Client: What surface of the target does this binder cover?

Consultant: It covers a strand and a neighbouring helix of an ACT domain-containing protein from Alphaproteobacteria. The 67-residue minibinder pairs its first strand with that strand and rests its first helix against the target's. All structures and effects here are computed predictions, with no laboratory measurement behind them.

Client: Here is the target sequence: MSAATATEPSTSSPSFRRFHAPEQPRPVVHALDAPVWCYGVSADPSPGLLPRVLEFVAKRGLVPLVVHASRCVERDAHGIEDTLSVDLQVDGLDPDAARHVGNCLGEIVGVRHVAMSRRG

And the starting binder, our first parent sequence: QIISLKEFEEEWKRVDKELEDEPAVRTNIDGEAADREKGILPVVISAYDKDGNPLMKPPLRFFLKLN

Computed backbone of the complex, before any changes:
């Protein structure tokens, strides 16, 4: 009754146990092996800010996987808060290049904060 | 409907001006599924008031050339 046959998921077998036939299509090794770098940018909501972010990315020859931006106006007990939030996701960068991108984004006038994370 | 980053900035300014009298509490810019060889990003701009009603009918759609 020990049915916990945890097949090791990261064994890199293309197909577990039955799929070693030479004529099988090879699995496409895709986003699973390449990191995606995610940048959360918090900024002043000027119309030029997002174009500057995208221009920087484009100048490095990068085409982002995802660009989601949201301008939100919220009223609370302390006043009105108006914030631009950008979710920028790119691949094709090694870790040093990814850190450099994050630093450069943080230097754009109007950017308040940049959070960088890695997916994959 | 392919526009440059400069034209995108001008479009966003125009949208802000058109919504001046009905201020949006949330304006979204969504870009996914780029053509990576051509450097073209499909983009949708939408805006919503405090009750969640769309202020742009239909949303603004274009293709952004990133080079």
């Amino acid at each position: 009754m020990s049915a916990a046959t945890a097949t090791e998921p990261s064994t890199s077998s293309p197909s577990f146990r039955r799929f070693h036939a030479p004529e099988q299509p090879r699995p496409v090794v895709h986003a699973l092996d390449a990191p995606v770098w995610c940048y959360g940018v918090s900024a002043d909501p000027s119309p030029g800010l997002l174009p500057r972010v995208l221009e920087f990315v484009a100048k490095r020859g990068l085409v982002p996987l995802v660009v989601h931006a949201s301008r939100c106006v919220e009223r609370d007990a302390h006043g009105i808060e108006d914030t631009l939030s950008v979710d920028l996701q790119v691949d094709g960068l090694d870790p040093d290049a990814a850190r450099h991108v994050g630093n450069c984004l943080g230097e754009i006038v109007g950017v308040r904060h940049v959070a960088m994370s890695r997916r994959g | 409907q392919i526009i440059s980053l400069k034209e995108f900035e001008e479009e966003w300014k125009r949208v802000d001006k058109e919504l001046e009298d009905e201020p949006a509490v949330r304006t979204n810019i969504d870009g996914e599924a780029a053509d990576r060889e051509k450097g073209i990003l499909p983009v949708v701009i939408s805006a919503y008031d405090k009750d969640g009603n769309p202020l742009m009918k239909p949303p603004l759609r274009f293709f952004l050339k990133l080079n």

What are the binder changes A24G and D30K likely to do to binding?

Consultant: Likely nothing, so the parent sequence stays. Both sit in the first strand. Position 24 grazes the target's V73 either way. K30 still lies against the target's H68 but loses aspartate's hydrogen bond to it, suggesting that this bond is dispensable.

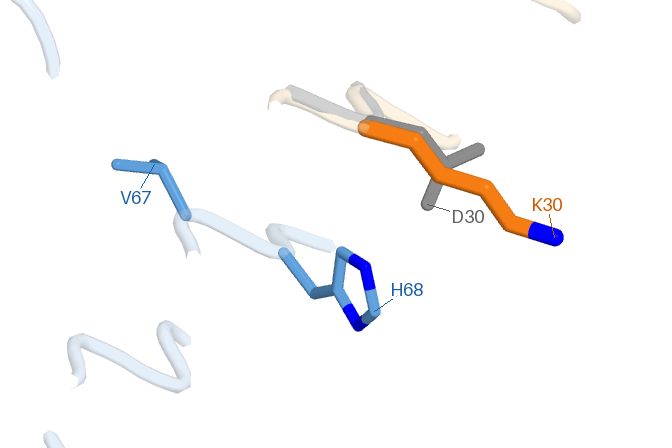
D30K beside the target's V67 and H68, with the old side chain gray, the new one orange and target residues blue. Only one of the repeated predictions is pictured each time, with dashes for its possible hydrogen bonds; the text counts only contacts that most of the models share.

Client: Categorise K13Q with I29R: affinity-enhancing, affinity-reducing or affinity-neutral.

Consultant: Predicted to be strongly affinity-reducing. In the parent sequence, helix residue K13 touches the target's P47, while strand residue I29 meets the target's L50 and pairs with its A69 backbone. This design cannot be placed reliably. A charge beside L50 is a plausible cause, though the changes aren't separated.

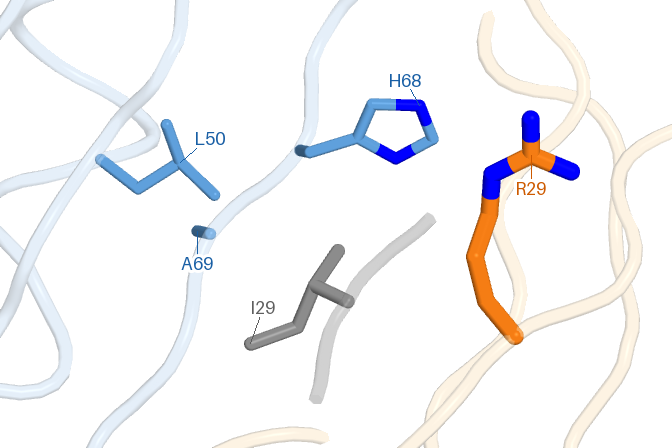
I29R, overlaid on the parent's pose, with the target's L50, H68 and A69.

Client: Help me understand how I29S affects recognition of the target.

Consultant: Predicted recognition suffers badly. Serine loses the contact with the target's L50, and its backbone pairs with the target's V67 instead of A69. The binder's R26 and N28 also lose their hydrogen bonds to the target's S70. I infer that isoleucine's hydrophobic bulk holds the paired strands in register.

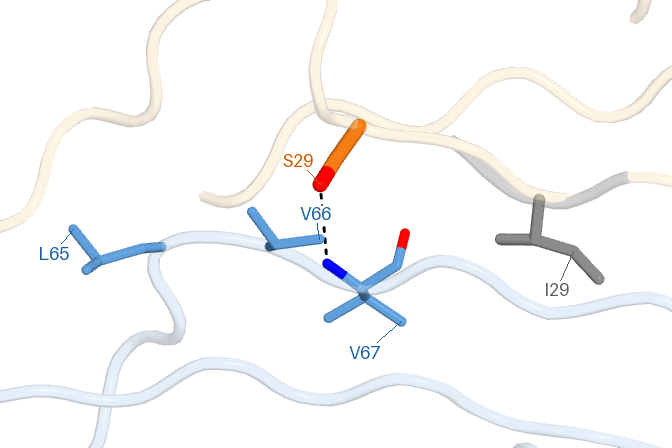
I29S, with the old binder overlaid on the new pose, near the target's L65, V66 and V67.

Client: Tell me if E22V compromises binding.

Consultant: It doesn't; it strengthens predicted binding, and this design becomes the parent sequence. Loop residue E22 has no stable target contact, whereas V22 hydrogen-bonds through its backbone to the target's R75. Valine may favor a loop shape that presents the backbone well. The gain comes despite the binder's E32 letting go of the target's H68.

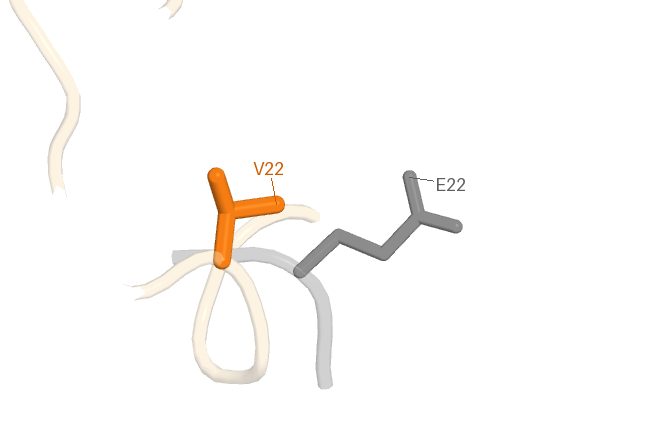
E22V, with no target residue near enough to draw.

Client: Does the A33L variant enhance binding?

Consultant: No, computed binding is about unaltered, so A33 stays. Both residues touch the target's L65 and pair with its backbone. Leucine also reaches from the strand to the target's V63, but the binder's R36 loses its hydrogen bond there, perhaps cancelling any benefit.

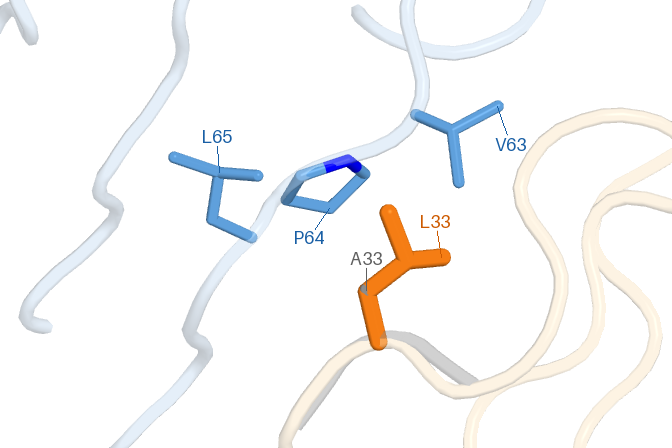
A33L with the target's V63, P64 and L65.

Client: Do G31I and L41W make this binder stickier?

Consultant: No, far less sticky in the prediction. In the first strand, I31 keeps glycine's backbone bond to the target's V67 and adds packing against its L54 and V67. In the second, W41 presses on the target's P64, which leucine only brushes. These contacts don't explain the loss, though crowding is possible.

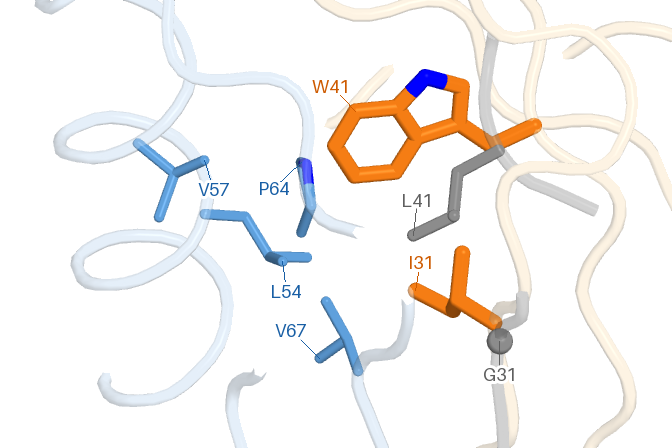
G31I and L41W with the target's L54, V57, P64 and V67.

Client: What's P23V likely to do to binding?

Consultant: Likely diminish it. The backbone of this loop residue switches partners, from the target's R75 to its V73. Proline's ring restricts the backbone, so it may keep the loop aligned as it enters the strand.

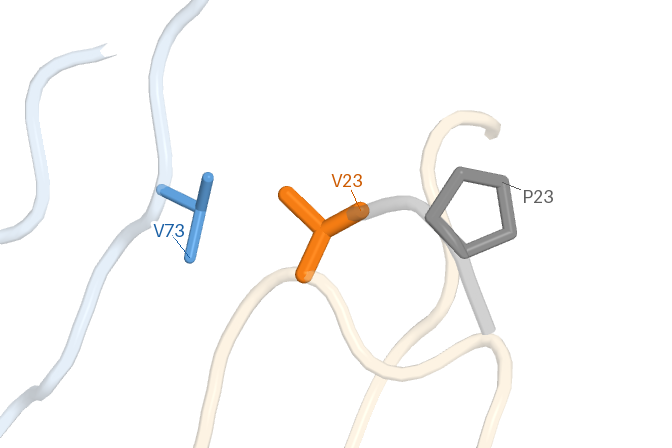
P23V, with the old binder overlaid on the new pose, beside the target's V73.

Client: How would you categorise E32K for affinity?

Consultant: Affinity-neutral, as modelled. In the parent sequence, this strand position only skims the target's L65, and lysine does the same. With so little contact, the sign of the charge seems unimportant.

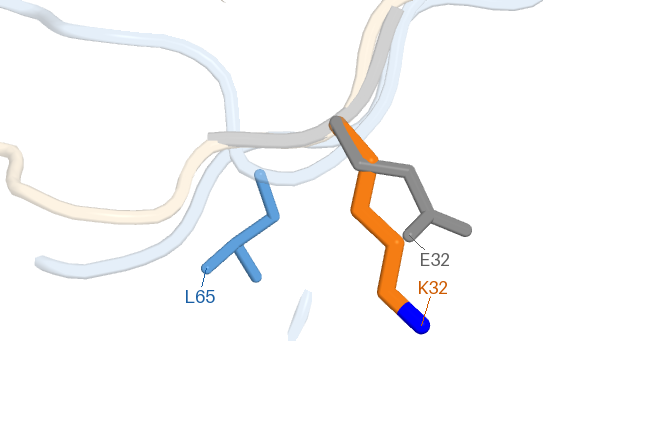
E32K beside the target's L65.

Client: I wonder how E20I with L66R affects recognition.

Consultant: Recognition is predicted to suffer greatly. Both are loop positions. I20 loses E20's backbone hydrogen bond to the target's R75. L66 lightly touches a nonpolar target patch of L54, A58, V63 and P64, whereas R66 lies against the target's G61 and V63, and the binder's R36 loses hold of V63. That patch may suit a charge poorly, but either change could be responsible.

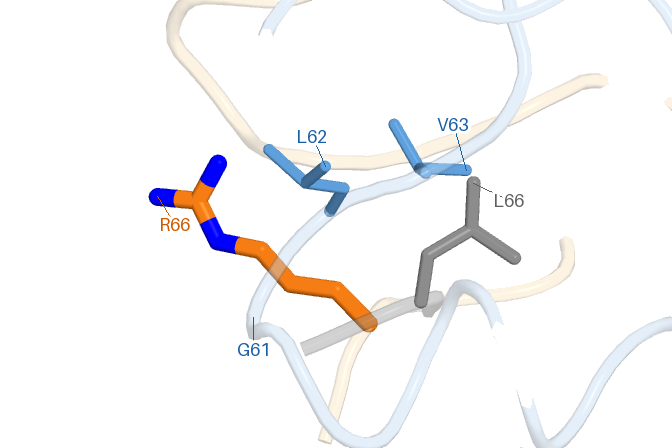
L66R, with the old binder overlaid on the new pose, near the target's G61, L62 and V63.

Client: Tell me if I29H with D30L compromises binding.

Consultant: Yes, predicted binding is severely compromised. H29 gives up the target's L50 and A69, and only grazes its V67 and H68. L30 leaves the target's H68 to pack and pair with its V67. This again suggests a strand that slips without I29, although D30L may contribute.

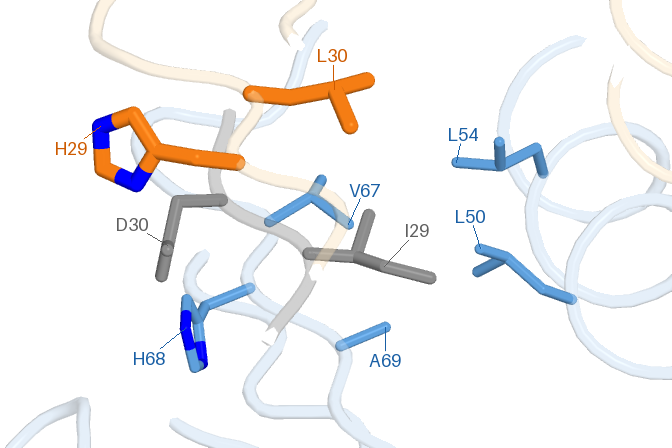
I29H and D30L with the target's L50, L54, V67, H68 and A69.

Client: Does the design with L5G and T27Y enhance binding?

Consultant: No, it sharply reduces expected binding. Helix residue L5 nestles against the target's P51, L54 and E55, and glycine keeps none of that. In the strand, Y27 leans on the target's R71 but lacks threonine's backbone bond to it. Lost helix packing and lost strand pairing could both matter.

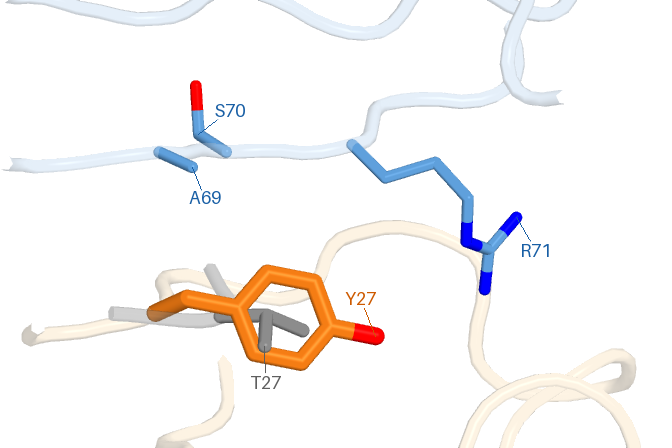
T27Y, with the old binder overlaid on the new pose, near the target's A69, S70 and R71.

Client: Do I29R and R36W make the binder stickier?

Consultant: No, it's predicted to be much less sticky. In the parent sequence, I29 meets the target's L50, while loop residue R36 bonds to the target's V63 backbone and forms a salt bridge with its D91. No trustworthy arrangement emerges for this design. The same happens in the earlier design with I29R, so R36W's own cost is unclear.

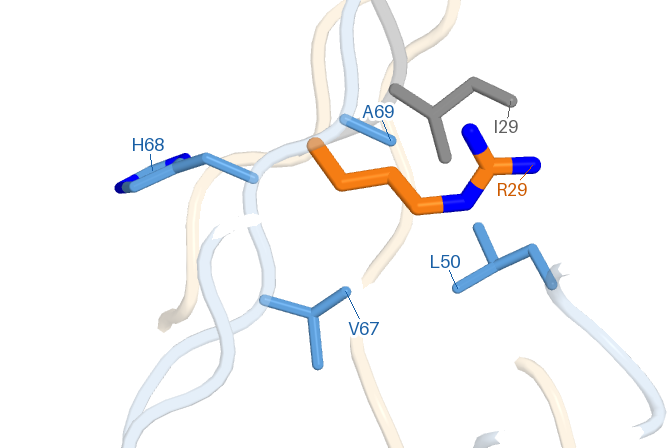
I29R, overlaid on the parent's pose, with the target's L50, V67, H68 and A69.

Client: What are L5S and E9P likely to do to binding?

Consultant: Likely diminish it greatly. Small, polar S5 loses leucine's grip on the target helix. E9 touches the target's P47, G48 and P51, but proline retains only P51 and may also distort the binder's helix. Both designs lacking L5 fare badly, though each carries a second change.

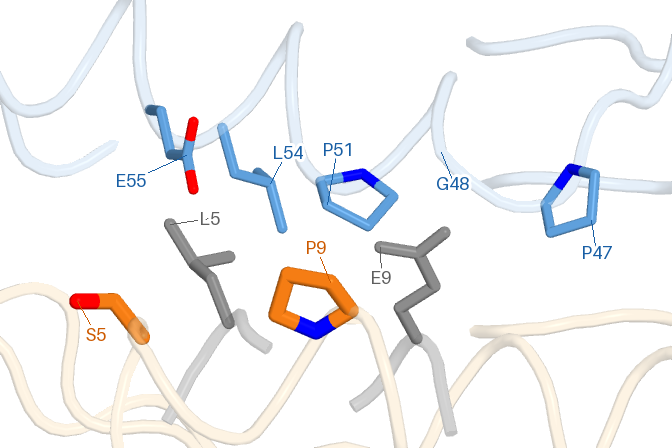
E9P and L5S with the target's P47, G48, P51, L54 and E55.

Client: Categorise P42A: does it enhance affinity, reduce it or neither?

Consultant: Affinity-enhancing in the prediction, so it joins E22V in the parent sequence. Neither residue at this second-strand position makes a lasting target contact, and the binder's R36 loses its contacts with the target's V63, so the interface doesn't explain the gain. Alanine restores a backbone NH and may let the binder's own strand form better.

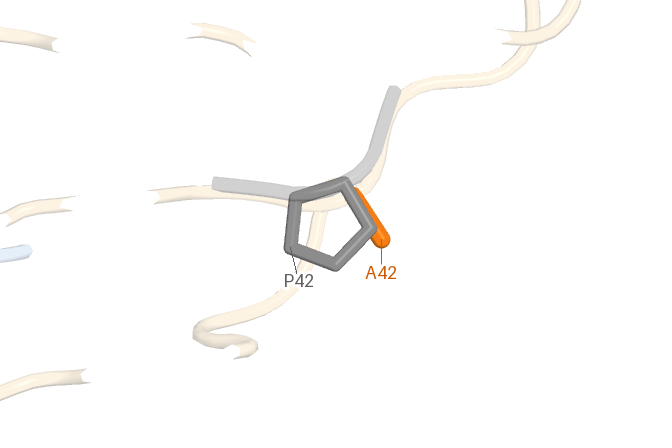
P42A, with no target residue near enough to draw.

Client: On this parent sequence, how does A33L affect recognition?

Consultant: Modelled recognition looks essentially the same, and A33 stays. Leucine keeps the backbone bond to the target's L65 and adds packing on its V63 and L65. In both backgrounds, extra nonpolar contact here seems to earn nothing.

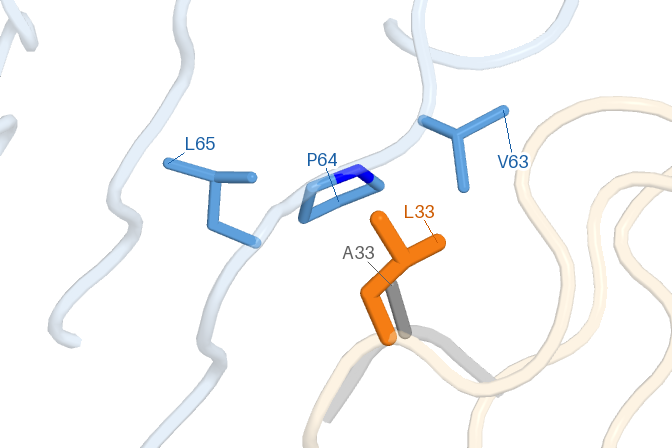
A33L beside the target's V63, P64 and L65.

Client: Tell me if R26L compromises binding.

Consultant: No, predicted binding is intact, though no better, so R26 stays. This strand arginine hydrogen-bonds to the target's S70 and rests on its C72, while leucine only brushes that stretch. Those side-chain contacts appear expendable.

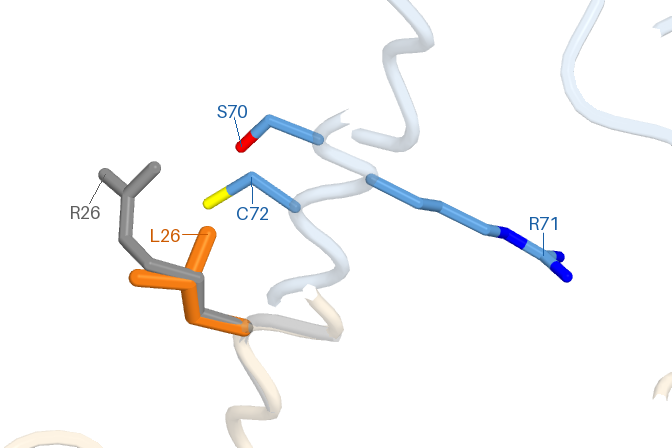
R26L with the target's S70, R71 and C72.

Client: Does the design with W12I and L66V enhance binding?

Consultant: Yes, it enhances computed binding, and both changes are kept. In the helix, W12 touches the target's L50, R71 and L84, whereas I12 sits against its P47 and P51. Loop position 66 moves from the target's V63 to its A58. The binder's L41 now reaches the target's L54, and R36 regains its bond to the target's V63 backbone. Smaller hydrophobic residues may allow a closer fit, but neither change can be credited alone.

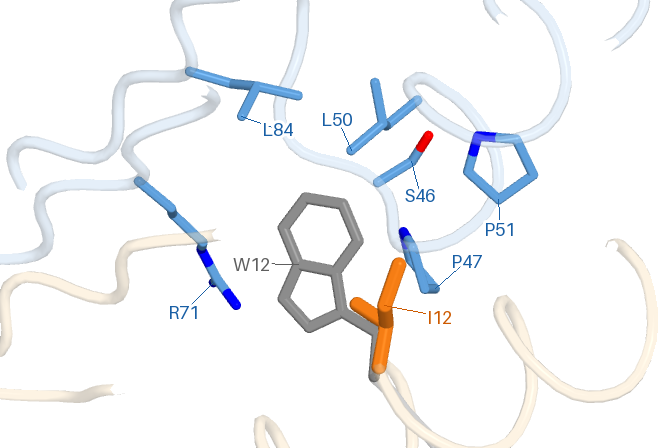
W12I with the target's S46, P47, L50, P51, R71 and L84.

Client: Which design is best overall?

Consultant: The one carrying W12I, E22V, P42A and L66V. It ranks far above the start and has a confidently predicted interface: QIISLKEFEEEIKRVDKELEDVPAVRTNIDGEAADREKGILAVVISAYDKDGNPLMKPPLRFFLKVN

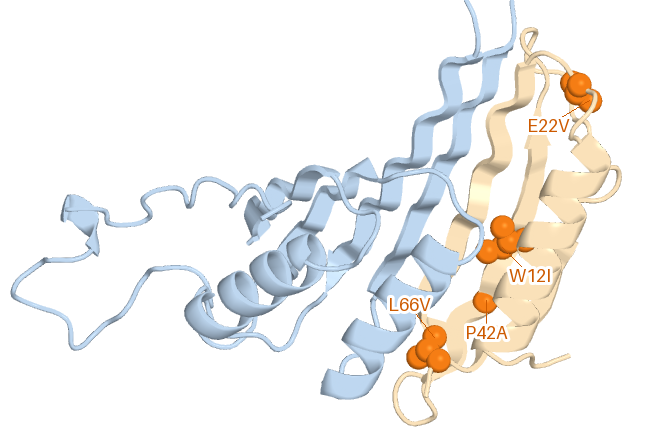
The whole final complex, with the target pale blue, the binder pale orange and side chains that differ from the start as orange spheres.

Client: So what does this target want from a binder?

Consultant: The predictions favor a strand held in register, with binder positions 25, 27, 29, 31 and 33 pairing with the backbones of the target's V73, R71, A69, V67 and L65. Hydrophobic I29 against the target's L50 is the clearest side-chain preference. They also favor a nonpolar helix face, L5, F8 and I12, over the target's P47, L50, P51 and L54, with the binder's L41 and V66 covering the target's L54 and A58. Salt bridges join the binder's D16 and R36 to the target's R71 and D91, though their worth isn't isolated.

Around that core, they favor V22, P23 and A42 in the binder, probably for backbone shape, and tolerate the changes tried at 24, 26, 30, 32 and 33. They disfavor polar or charged residues at 29. On the weaker evidence of paired changes, they also disfavor shrinking L5, proline at 9, added bulk at 31 and 41 together, and E20I combined with L66R.